User: The target is a bacterial thioredoxin: MAGIQDVSSQAFDAVIRDSQVPVLVDFWADWCAPCKAMEPMLEEMNQLLGGRVRFVKVNVDEARQIAIRYQIQSVPTLLVFQAGRPVDTITGVPPRFTLRDRIEKHVL

The starting nanobody, numbered sequentially along its chain, is: DVQLVESGGGSVQAGGSLRLSCAASGRTFSLAVMAWFRQAPGKEREFVVAIDLIVDITSYADSVKGRFTISVDNAKDTVYLQMNSLKPEDTAVYYCAARTLGQFVGRESFYWGLGTQVTVSS

Reply: Nothing here is measured in a lab: the structures are computed, and each effect is judged from a prediction of the interface.

User: What does R99L do to the nanobody?

Reply: It is predicted to be highly deleterious. R99, in CDR3, lies against the target's W31, and with leucine there is no reliable model of the complex. Arginine's long chain and flat, charged tip may suit the tryptophan ring in a way leucine cannot. The starting design remains the current lead.

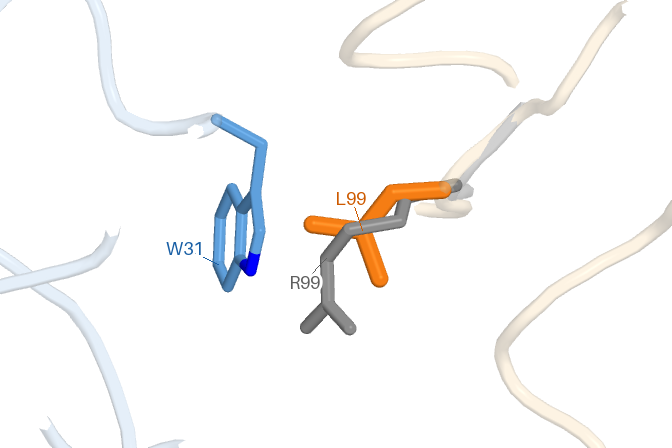
R99L overlaid on the earlier pose beside target W31, with the old side chain gray, the new one orange and the target blue. Here and below, any dashes link polar atoms that lie close in one sampled model; the text goes by what most predictions agree on, which may be fewer bonds.

User: How about A50L+S109P?

Reply: This pair comes out far behind in the prediction. A50 in CDR2 touches the target's W31, while S109 in CDR3 has no stable partner, and the variant has no dependable pose. Leucine could crowd the tryptophan or proline could distort the loop; the trial cannot separate the two.

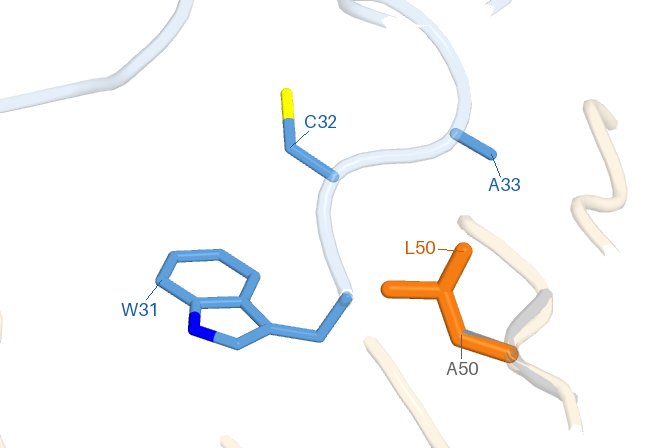
A50L overlaid on the earlier pose, with target W31, C32 and A33.

User: And I57L?

Reply: It is predicted to improve binding, and becomes the current lead. In CDR2, isoleucine meets the target's helical A33, P34 and A37, while leucine keeps only A33 and P34. Nearby, the binder's S59 switches from resting against target K36 to hydrogen bonding with it. Leucine's different branching may let the loop settle more comfortably.

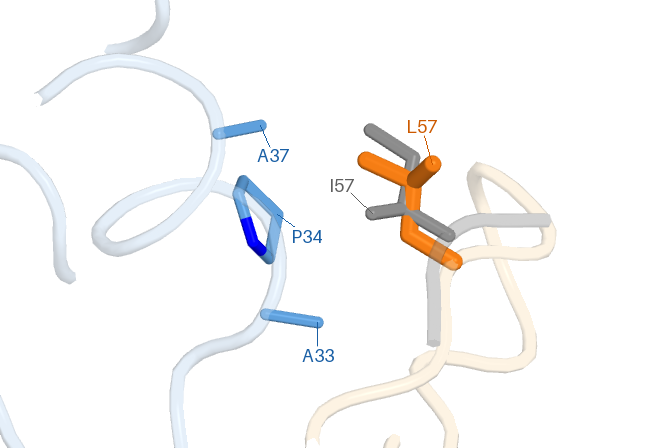
I57L with target A33, P34 and A37.

User: What happens with S59Y?

Reply: The variant is predicted to bind worse. Serine in this CDR2 position touches target A33 and hydrogen bonds to K36. Tyrosine contacts both but loses the bond, perhaps because its hydroxyl sits too far out.

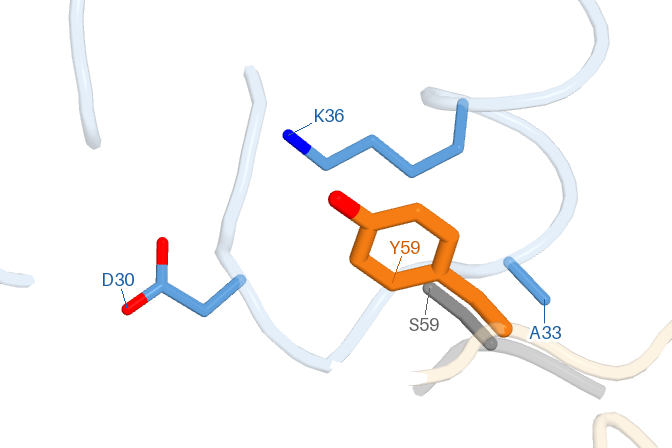
S59Y with target D30, A33 and K36.

User: What about V105S?

Reply: That is predicted to impair binding. V105, in CDR3, nestles among the target's W31, V60, I72, Q73, S74 and V75, a largely hydrophobic patch of loop residues. Serine retains only S74, and the binder's L57 also loses target A33. A small polar group probably leaves the patch underfilled.

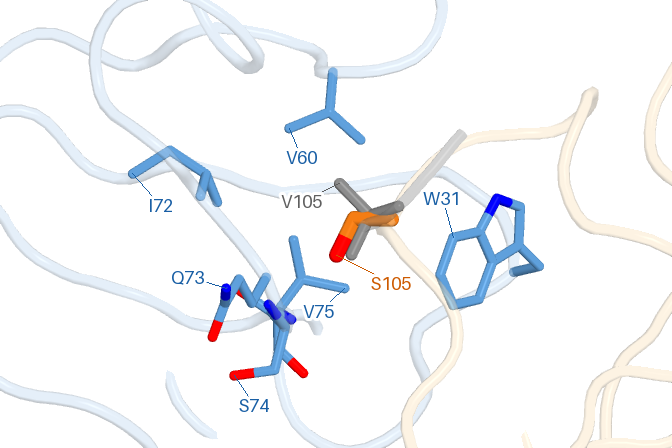
V105S with target W31, V60, I72, Q73, S74 and V75.

User: How does V105I+E108T fare?

Reply: It is predicted to be neutral, and is not carried forward. Isoleucine keeps valine's partners and adds a backbone-to-backbone hydrogen bond with target Q73. Also in CDR3, threonine gives up E108's salt bridge to target R64. A gain may offset a loss, or neither may matter much.

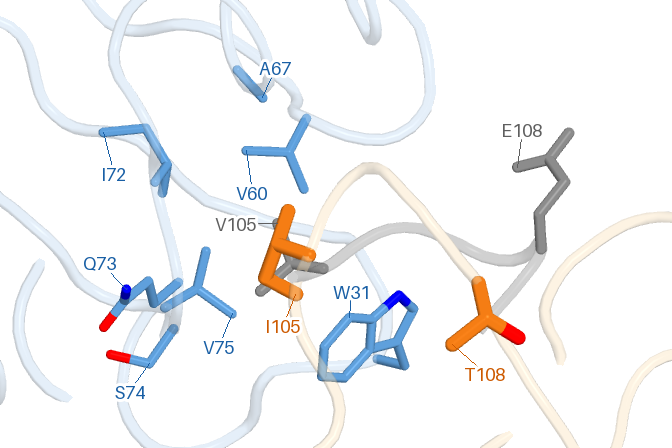
V105I+E108T with target W31, V60, A67, I72, Q73, S74 and V75.

User: And F104Y?

Reply: This replacement is predicted to be tolerated, with no real gain, so the current lead stands. F104 in CDR3 only grazes the target's R64, I72 and Q73. Tyrosine rests against Q73, but the position seems too peripheral for that to count.

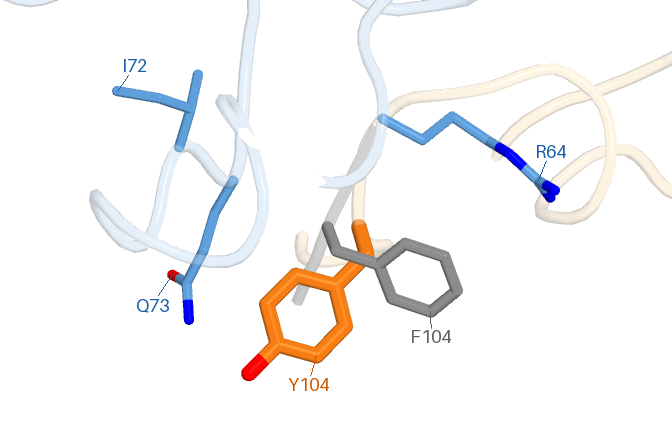
F104Y with target R64, I72 and Q73.

User: What does F110I do?

Reply: It is predicted to be severely damaging. F110, in CDR3, presses on the target's W31, and isoleucine leaves the binder without a convincing placement. Both are hydrophobic, so the broad aromatic ring is probably what matters.

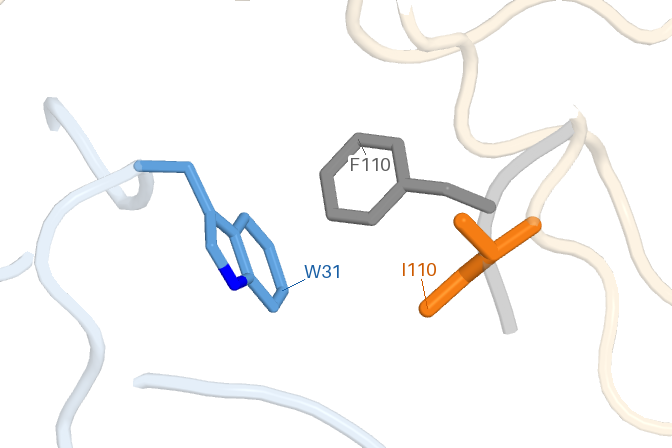
F110I overlaid on the earlier pose, with target W31.

User: What about V33F+R99I?

Reply: Together they are predicted to bind far worse. The binder's V33, in CDR1, brushes target W31, while R99 lies against it, and the variant yields no trustworthy complex. Losing arginine could suffice, given R99L, so phenylalanine's own effect is unknown.

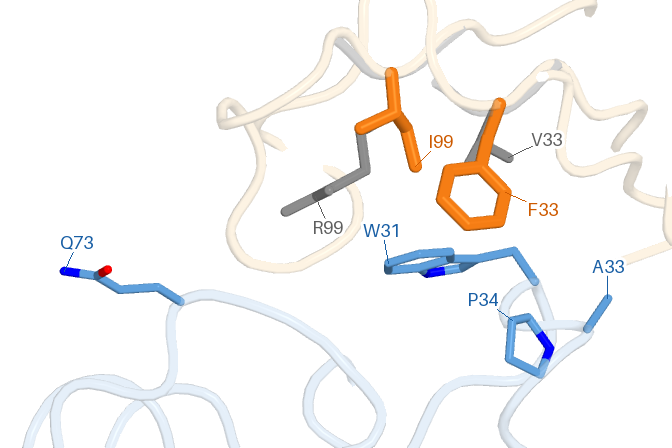
V33F+R99I overlaid on the earlier pose, with target W31, A33, P34 and Q73.

User: How about V105Q?

Reply: It comes out behind in the prediction. Glutamine holds no lasting contact where valine fills the patch around target W31, V60 and V75. Together with serine, this suggests that the site prefers a nonpolar side chain.

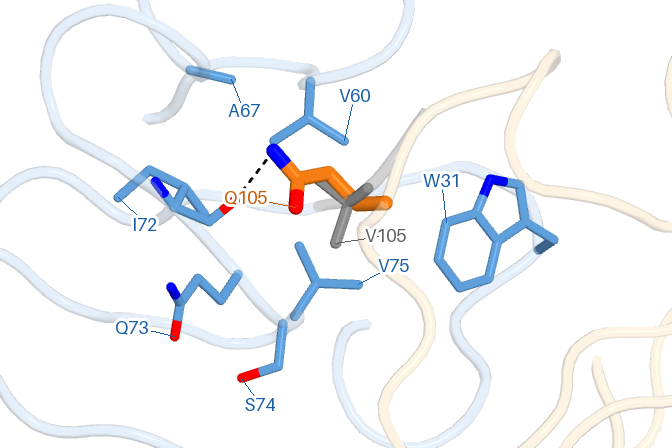
V105Q with target W31, V60, A67, I72, Q73, S74 and V75.

User: And S59R?

Reply: Binding is predicted to be greatly impaired. The serine that touches target A33 and bonds to K36 is gone, and no reliable pose emerges. Arginine may repel the lysine, but since tyrosine also does worse, bulk is a plausible shared cause.

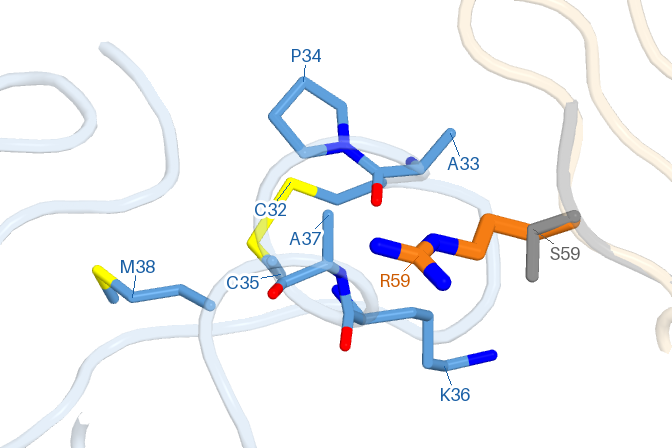
S59R overlaid on the earlier pose, with target residues C32 through M38.

User: What happens with R99V?

Reply: This is predicted to be strongly deleterious. With valine replacing the arginine against target W31, the complex cannot be modelled with confidence. As with leucine and isoleucine, hydrophobicity seems no substitute for arginine's reach and polar tip.

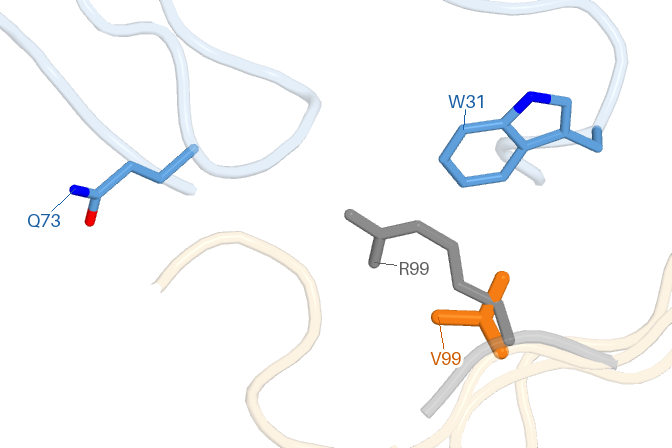
R99V overlaid on the earlier pose, with target W31 and Q73.

User: What does G106Y do?

Reply: It is predicted to be beneficial, and joins I57L in the current lead. Glycine in CDR3 only skims the target's W31, V60, D61 and R64. Tyrosine lies against R64 and I68 on a target helix, probably covering surface that glycine leaves bare.

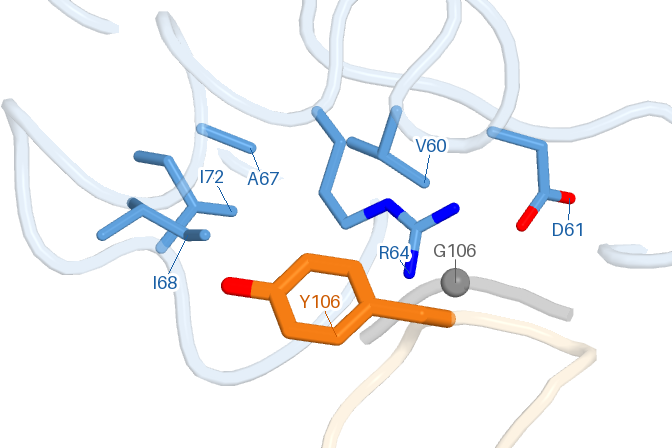
G106Y with target V60, D61, R64, A67, I68 and I72.

User: How does Q103R+S109D fare?

Reply: The pair comes out ahead in the prediction, and both CDR3 replacements enter the current lead. Position 103 hardly reaches target Q73 before or after. D109 forms a salt bridge with target R64 where serine had no stable partner, and the binder's Y106 gains contact with target V60. The charge pairing is a plausible explanation, but neither replacement is tested alone.

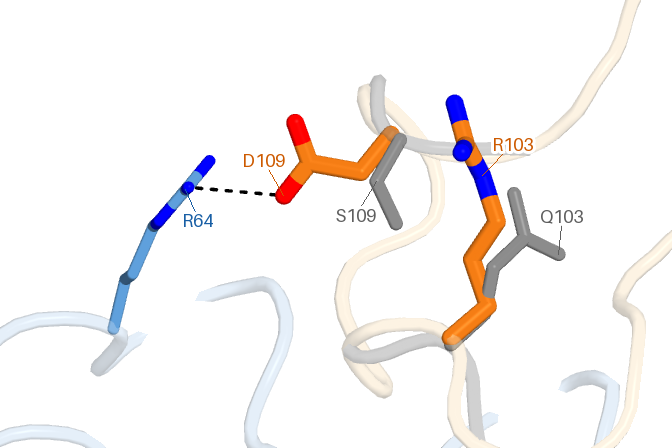
Q103R+S109D with target R64.

User: What about S59M+D109E?

Reply: It is predicted to be very damaging. Beforehand, S59 touches target A33 and D109 pairs with target R64; afterwards there is no credible pose. Methionine fits the pattern of larger residues faring poorly at 59, but glutamate's extra length could also contribute.

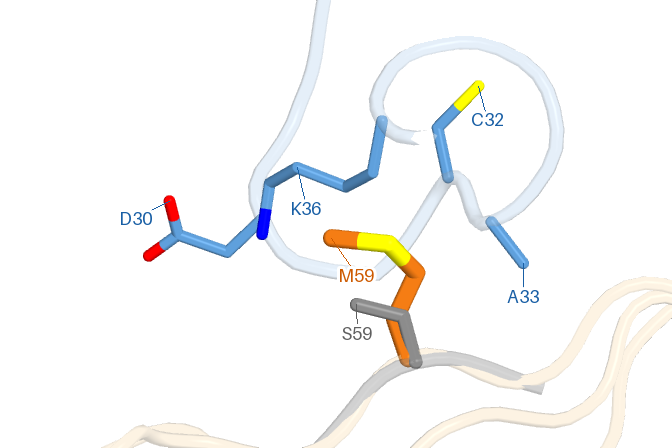
S59M overlaid on the earlier pose, with target D30, C32, A33 and K36.

User: And D52S?

Reply: This variant is predicted to bind much worse. D52 in CDR2 sits against target P34, whereas serine only brushes A33 and P34. The binder's framework F37 loses target W31, and its V105 and Y106 lose target V60, though V105 gains I72, V75 and a backbone hydrogen bond to Q73. These mixed shifts do not readily explain so large a drop.

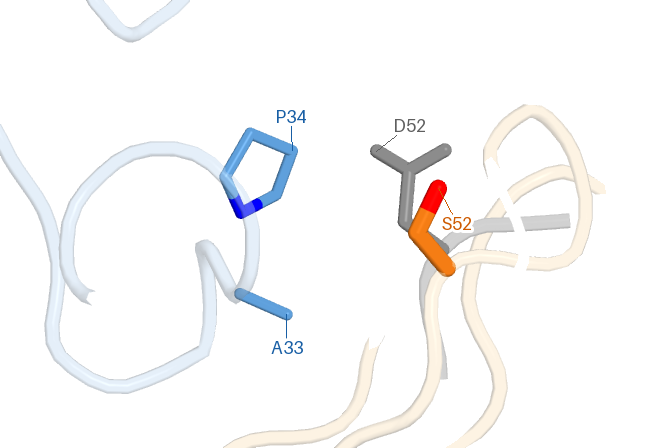
D52S with target A33 and P34.

User: How about T58I?

Reply: It is predicted to be neutral, and is not kept. Threonine and isoleucine both make only glancing contact with target A33, so this CDR2 side chain seems to contribute little.

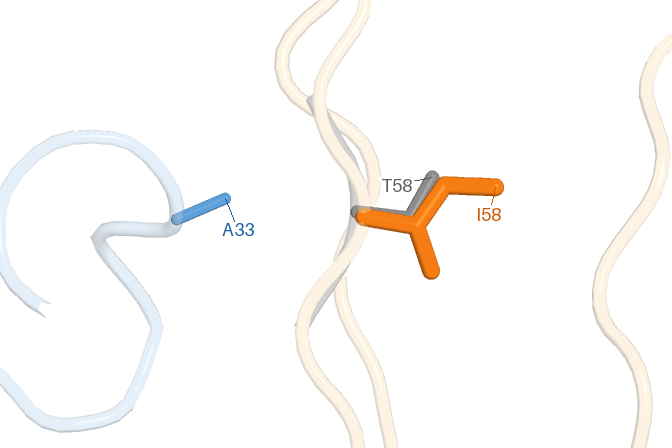
T58I with target A33.

User: Which design is best overall?

Reply: The one carrying I57L+Q103R+G106Y+S109D, which is predicted to bind far better than the start and has a confidently modelled interface: DVQLVESGGGSVQAGGSLRLSCAASGRTFSLAVMAWFRQAPGKEREFVVAIDLIVDLTSYADSVKGRFTISVDNAKDTVYLQMNSLKPEDTAVYYCAARTLGRFVYREDFYWGLGTQVTVSS

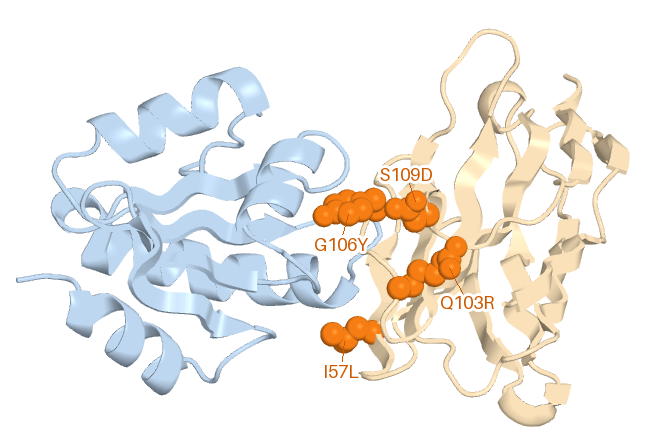
The final complex, with the target pale blue, the binder pale orange and side chains that differ from the start as orange spheres.

User: What does this target want from a binder?

Reply: The predictions favor enclosing the target's W31, which meets the binder's V33, F37, F47, A50, R99, V105 and F110. They favor an aromatic ring at 110 and arginine at 99, which in the best design also hydrogen bonds to the backbone of target Q73. Position 105 suits a branched hydrophobic residue, valine or possibly isoleucine.

Along the target helix carrying R64, A67 and I68, they favor tyrosine at binder position 106. The acidic E108 and D109 both form salt bridges with R64, though their individual value is unresolved. Near target A33 and P34, the preferred CDR2 residues are aspartate at 52, leucine at 57 and a small serine at 59.

The predictions argue against aliphatic replacements at 99 or 110, polar ones at 105, bulky ones at 59 and serine at 52. Positions 58 and 104 accept the replacements tried, without predicted benefit.